The target is a DUF2185 domain-containing protein from Burkholderia.

Target sequence: MATREWPFPDPQNVAVIADKRILQGQDWIAYVSHDRDDGMWQFHANRTEPLNENDASVVSLKNVTDIDSTVFALSNLPVGWHAWRSSRNSEWKTAENKDC

Starting nanobody, numbered sequentially along the chain: QVQLVESGGGLVQPGGSLRLSCAASGFTSSFFLVNWYRQVPGQGLEWVTSIASSGTTFYADSVKGRFTVSRDNPKSTVSLQMNSLKPEDTGVYYCMAFFSGDPLKPHWGQGTQVTVSS

Folding the sequences together gives this model.
Amino acid sequence: MATREWPFPDPQNVAVIADKRILQGQDWIAYVSHDRDDGMWQFHANRTEPLNENDASVVSLKNVTDIDSTVFALSNLPVGWHAWRSSRNSEWKTAENKDC
Amino acid sequence: QVQLVESGGGLVQPGGSLRLSCAASGFTSSFFLVNWYRQVPGQGLEWVTSIASSGTTFYADSVKGRFTVSRDNPKSTVSLQMNSLKPEDTGVYYCMAFFSGDPLKPHWGQGTQVTVSS
């Protein structure tokens, strides 16, 4: 029986920022950033308004992957890049985030 | 203009202790998330520990059990107690914070040197 290897370069327990709607099971992950200056991961729901402190929570990266394993496809997303998709079942689109 | 200032670094022998502080000046916004990173000579930046506004703490495996991060809410400071220090802990320690008013914008301190040498 093979033990699955953690595919992110970040430790499983690193702190990440995630939209509370995702954490509460009320929405899906629509946008991910891997920030250039600090290497922070951010996981955003499908929102039309800017995320603020009341909408976000801090959890481990492992918590996010346990909630939505489709983010494993982004384990090689370089710092300074971001990813988005139009639905939970859509393939991720990725690009370098010029704003970072 | 929020400014972060680290303090408490210095030279210590292996097995010793240091207590680092990260204090915000300028705006009076509360911390949303505070991270400690270290830059080890000849290597890139390494995540060490985090503390969230909820009080939840996160530790890299290399420091778990030896380092303790905490908040002093009345003083708007975060402290990093470092015990059982090893030569491999040597580096420049930076605090980085996200504040409640703009939780997606990081703010960095200037760093404080920690040297663990026998």

All structures and binding effects described here were computed, and none was measured.

## Variant 1: L33I/F98G

The nanobody's L33, in CDR1, packed against target I17 and V58, while F98, in CDR3, lay against target I17 and M40. Predicted affinity fell sharply with the double swap, and no reliable pose emerged. Glycine removes the ring and isoleucine moves a branch closer to the backbone, so either could have spoiled the packing around I17.

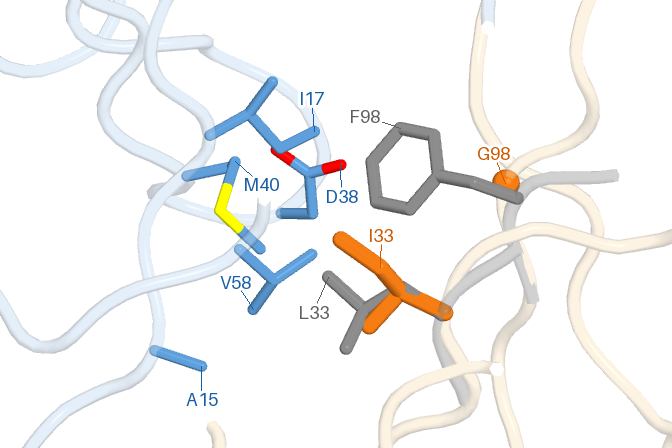
L33I/F98G laid onto the parent's pose near target I17, M40 and V58, with old side chains gray, new ones orange and target residues blue. Dashes in these pictures mark polar contacts in a single prediction; some don't hold up in repeat predictions, and the text doesn't count them.

## Variant 2: L33Y

Tyrosine alone replaced the leucine that touched target I17 and V58. This was predicted to weaken binding greatly, and the complex could not be modelled with confidence. Both target residues sit on strands, which may leave little room for a large, rigid ring.

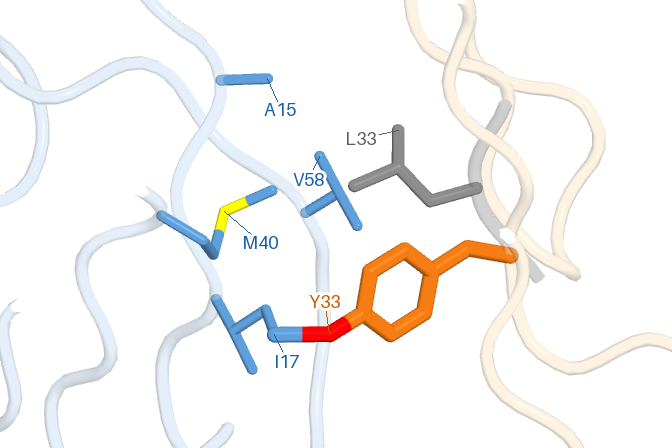
L33Y near target A15, I17, M40 and V58.

## Variant 3: F32L

F32, in CDR1, spread across target I17, A56, S57 and V58. The calculation strongly disfavored leucine here. L32 retained only I17 and V58; elsewhere, nanobody L33 picked up target A15 and P103 lost target N52. Leucine is still hydrophobic, but probably too small to cover the same surface.

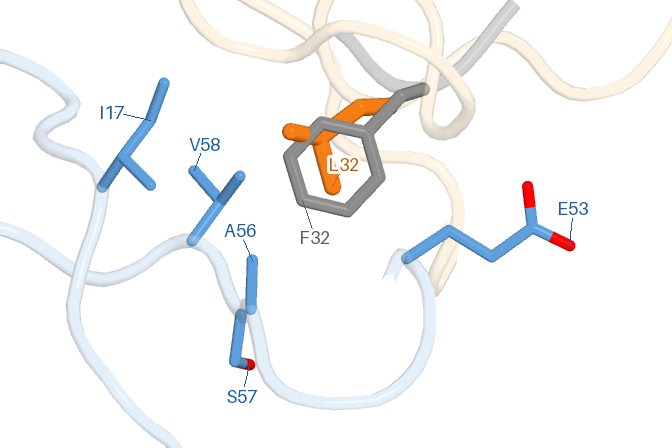
F32L near target I17, A56, S57 and V58.

## Variant 4: L33A

This swap shortened the side chain resting on target I17 and V58 to a methyl group. Predicted affinity dropped steeply, with no dependable pose. Since both alanine and tyrosine fared poorly, the site seemed to need a hydrophobic group of about leucine's size.

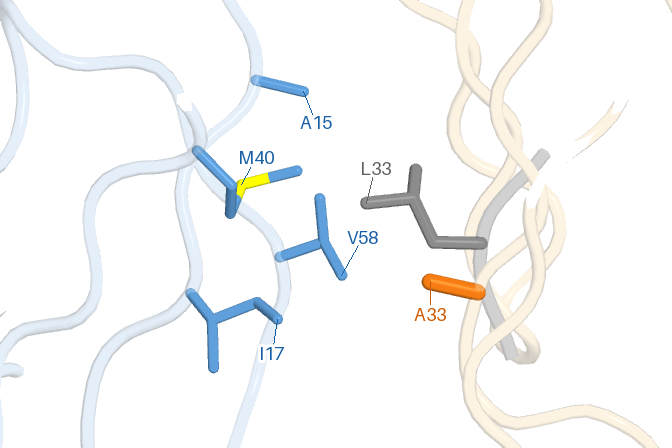
L33A near target A15, I17, M40 and V58.

## Variant 5: F58G

The nanobody's F58, in CDR2, covered the target's strand residues A15, V58, V59 and S60. Removing its side chain was predicted to weaken binding severely, and the nanobody's placement became uncertain. The ring probably buried a broad patch that glycine could not cover.

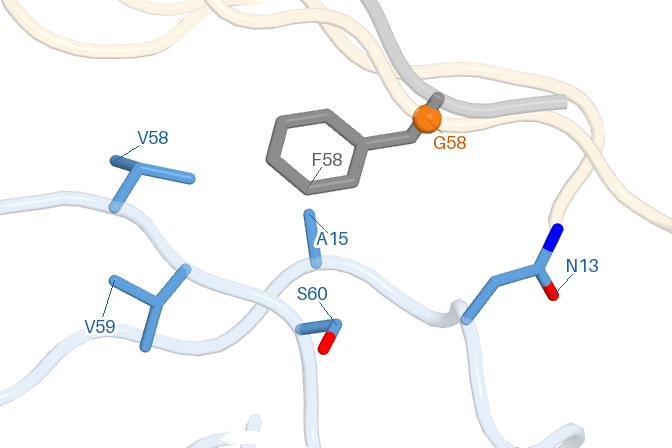
F58G near target A15, V58, V59 and S60.

## Variant 6: F58I/P103N

Isoleucine replaced the ring over target A15 and V58 through S60, and asparagine replaced CDR3's P103, which touched the target's loop residues N52 and E53. The pair was heavily disfavored by the calculation. I58 reached only A15, and N103 made no lasting contact. Both sites lost packing, so either could have contributed.

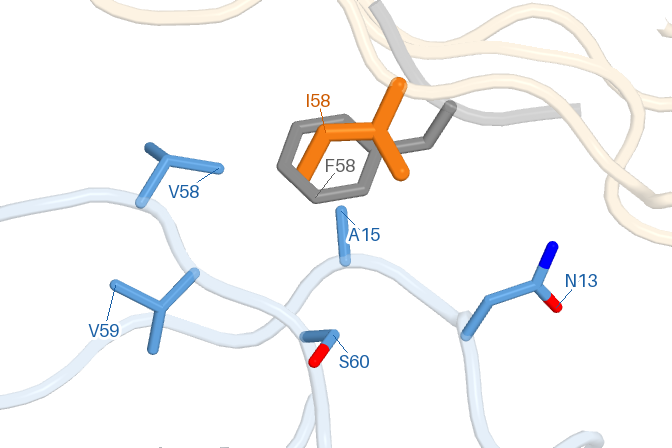
The F58I swap near target A15, V58, V59 and S60.

## Variant 7: A52L

The small A52, in CDR2, sat against target V58. With leucine there, predicted affinity fell a long way and no convincing pose was found. Alanine may already have filled the available space, so that extra bulk held the surfaces apart.

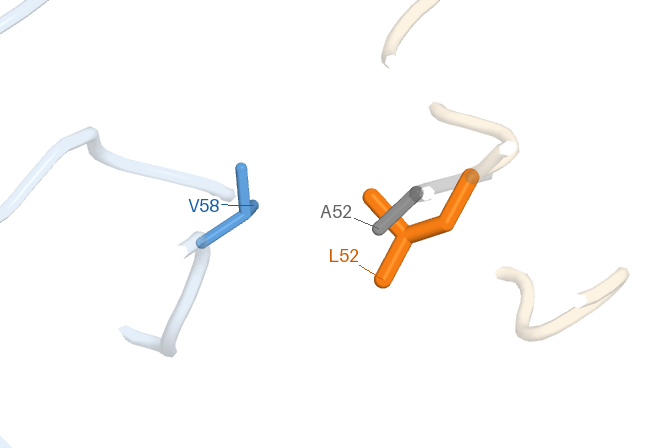
A52L beside target V58.

## Variant 8: F32L/F58W

Both phenylalanines flanking target V58 were changed: F32, which also touched target I17, A56 and S57, and F58, which also touched A15, V59 and S60. The swaps were predicted to weaken binding markedly and gave no reliable pose. F32L had been costly by itself, so this said little about tryptophan.

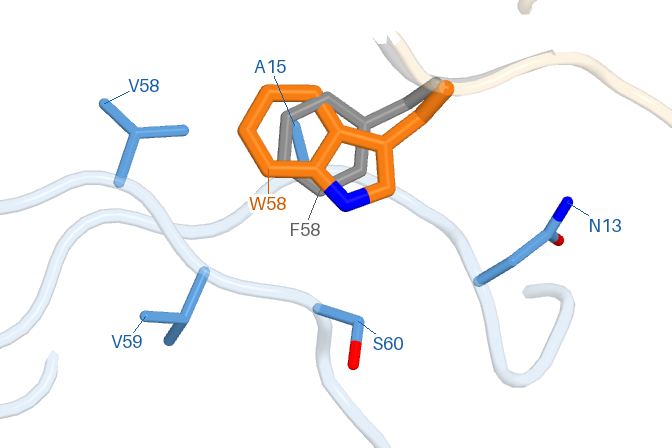
The F58W swap laid onto the parent's pose near target A15, V58, V59 and S60.

## Variant 9: F58N

A small polar amide replaced the ring lying on target A15, V58, V59 and S60. The calculation disfavored it strongly and yielded no trustworthy pose. Asparagine probably offered too little nonpolar surface for this largely hydrophobic patch.

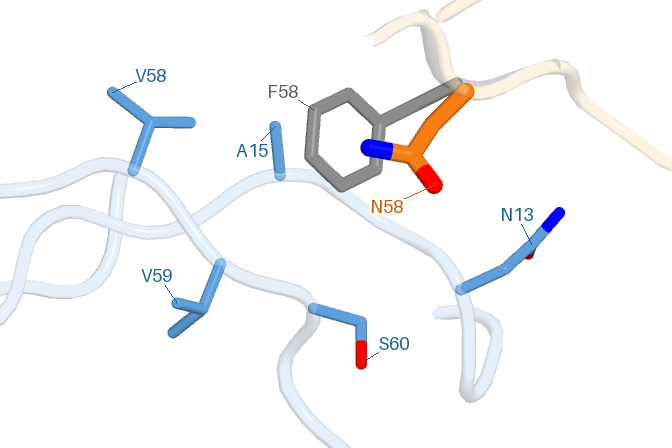
F58N laid onto the parent's pose near target A15, V58, V59 and S60.

## Variant 10: F32Y

This swap added a hydroxyl to the ring that touched target I17, A56, S57 and V58. Predicted affinity fell substantially. Y32 packed against I17, E53 and V58 and hydrogen-bonded to the backbone of A56, but its packing on A56 and S57 was gone, and nanobody P103 lost E53. Accommodating the hydroxyl may have displaced the ring, a reminder that a new hydrogen bond need not be a net gain.

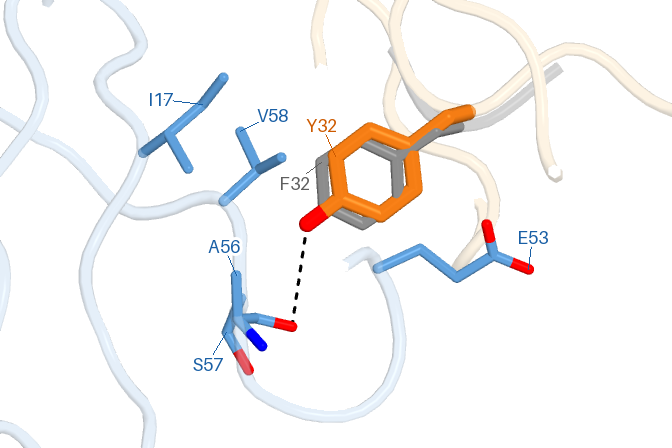
F32Y near target I17, E53, A56, S57 and V58.

## Variant 11: S50T

S50, in CDR2, only grazed target A15. Threonine was predicted to weaken binding, though less than the preceding swaps. T50 packed against A15, while nanobody P103 lost target E53. The added methyl might have nudged the nanobody, but the contacts gave no clear explanation.

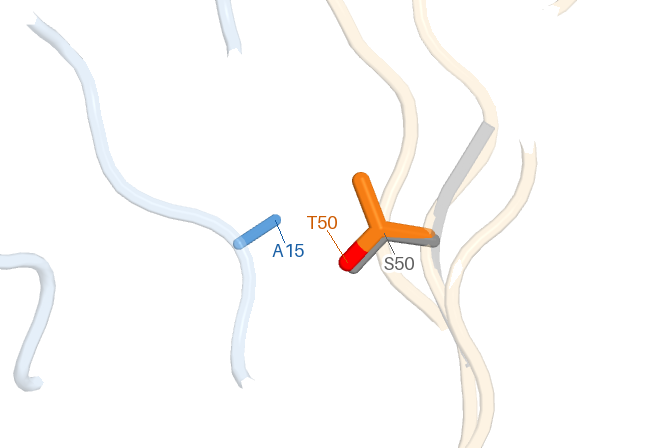
S50T beside target A15.

## Variant 12: Y59L

Y59, in CDR2, used its backbone to hydrogen-bond to N13 in a target loop. Predicted affinity fell with leucine. The bond survived, as a backbone interaction can when the side chain changes, so the contacts did not account for the loss.

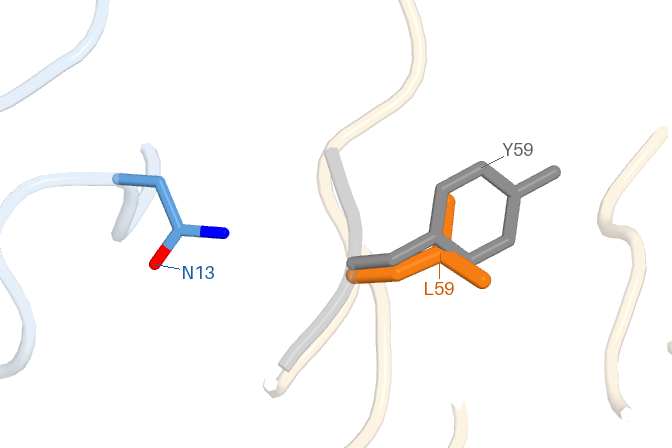
Y59L beside target N13.

## Variant 13: F98H

Histidine replaced the CDR3 phenylalanine that packed on target I17 and M40. The swap was predicted to strengthen binding and was carried into the parent sequence. H98 gave up that packing and hydrogen-bonded to target D38. Framework W108 also gained a hydrogen bond to the backbone of target D37, while P103 lost target E53. Histidine keeps a flat ring but can donate a hydrogen bond, which likely suited this acidic loop.

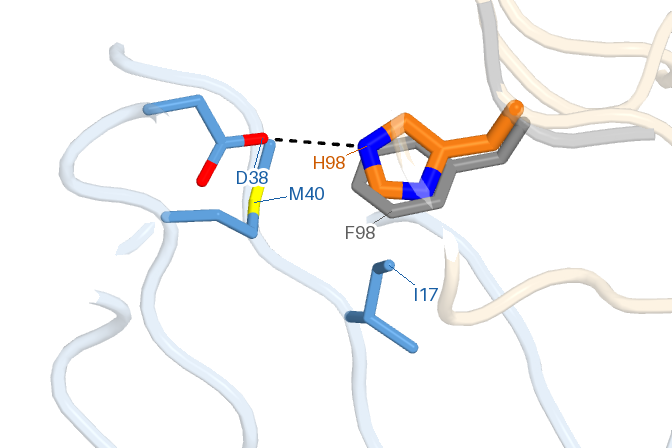
F98H near target I17, D38 and M40.

## Variant 14: A52T

In the parent sequence, now carrying H98, threonine replaced the alanine against target V58. The calculation disfavored this by a wide margin. T52 still touched V58, while in CDR3, P103 regained target E53 and S100 lost it. As with leucine, the likely problem was extra bulk at a close approach.

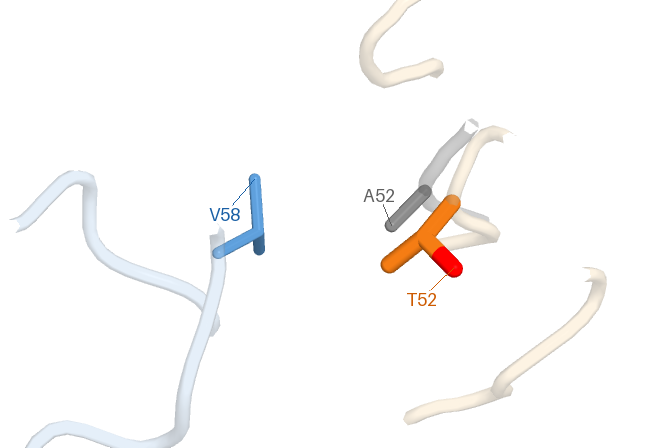
A52T beside target V58.

## Variant 15: Y59H/P103I

In the parent sequence, Y59 made its backbone hydrogen bond to target N13, and P103 touched only target N52. Predicted affinity rose, and both swaps joined H98 in the parent sequence. H59 kept the backbone bond, while I103 packed against target L51, N52 and E53. E53 also gained packing from nanobody F32 and a hydrogen bond from the backbone of G101. A closer fit to this loop was a plausible cause, although neither swap was tried alone.

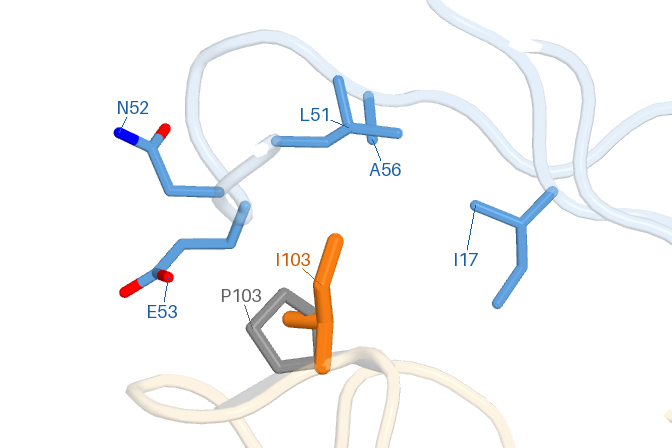
The P103I swap near target L51, N52 and E53.

## Variant 16: I103T

Threonine replaced the isoleucine lying along target L51, N52 and E53. This was predicted to weaken binding considerably. T103 held only E53, and its neighbor L104 lost target I17 and Q42. Threonine shares isoleucine's branching but is shorter and polar, so it probably anchored this stretch of CDR3 less well.

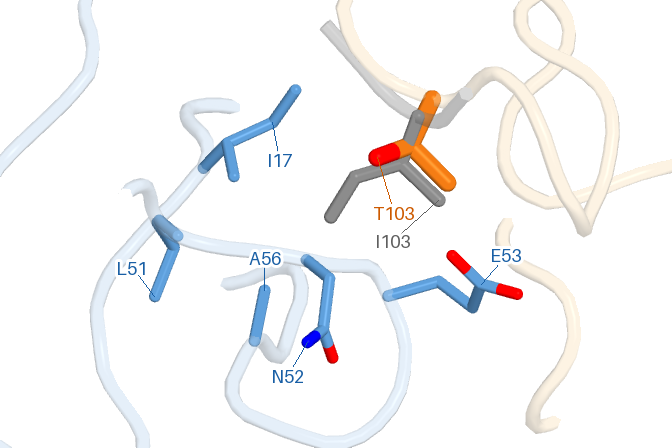
I103T near target I17, L51, N52 and E53.

## Variant 17: F58G/I103L

This variant removed the ring covering target A15 and V58 through S60, and put leucine in place of the isoleucine on target L51 through E53. Predicted affinity plunged, and no confident placement was found. F58G had done the same in the starting design, so leucine's effect could not be judged.

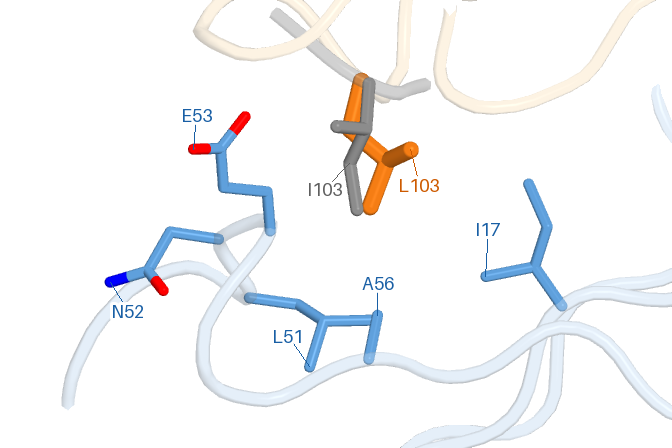
The I103L swap near target L51, N52 and E53.

## Variant 18: S100F/I103L

Both swaps lay in CDR3, where S100 touched target E53 and I103 touched L51, N52 and E53. The calculation strongly disfavored the combination. F100 and L103 each contacted only E53, and nanobody L104 lost target I17. Leucine's different branching or phenylalanine's bulk could have shifted the loop; their effects could not be separated.

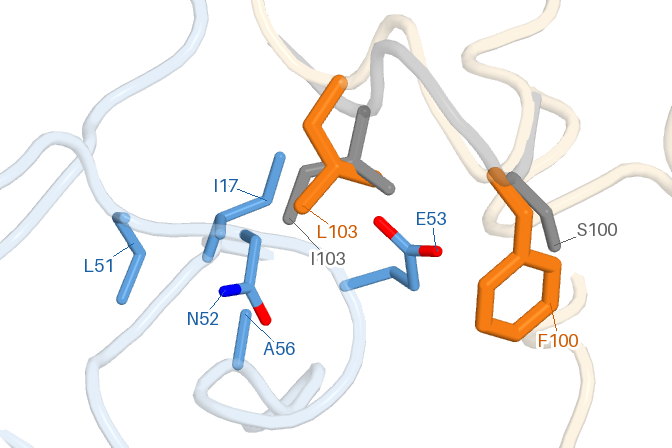
S100F/I103L near target I17, L51, N52 and E53.

## What the target wants from a binder

The best design was variant 15, carrying Y59H/F98H/P103I. It had a confidently modelled interface and was predicted to bind much more strongly than the starting nanobody.

Final sequence: QVQLVESGGGLVQPGGSLRLSCAASGFTSSFFLVNWYRQVPGQGLEWVTSIASSGTTFHADSVKGRFTVSRDNPKSTVSLQMNSLKPEDTGVYYCMAHFSGDILKPHWGQGTQVTVSS

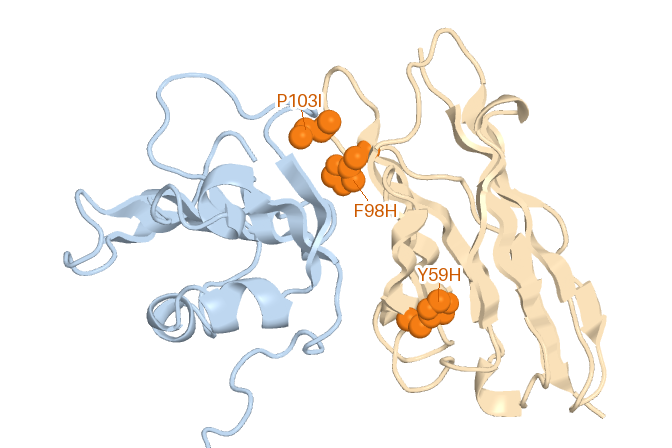
The final complex, with the target pale blue, the nanobody pale orange and the Y59H/F98H/P103I side chains as orange spheres.

On the target's hydrophobic strand surface, around A15, I17 and V58, the predictions favored closely fitted nonpolar side chains: phenylalanine at nanobody positions 32 and 58, leucine at 33 and alanine at 52. L104 extended this packing to target I17 and Q42, and framework W47 covered target P11, N13 and V14, though neither was varied.

At the target's acidic loop, the predictions favored histidine over phenylalanine at nanobody position 98, probably as a hydrogen-bond donor to D38. Nanobody Y37, M96, P106 and W108 also met that aspartate. Along target L51 through E53, they favored a design with hydrophobic, branched isoleucine at 103, accompanied by S100 and the backbone of G101. Position 59 bonded to target N13 through its backbone, and histidine's own contribution there remained unresolved.

The predictions argued against shrinking the rings at nanobody positions 32 and 58, adding a hydroxyl at 32, resizing 33, enlarging 50 or 52, and placing leucine at 59 or a small polar residue at 103. Overall, they favored preserving the hydrophobic center and refining the fit to the loops around it.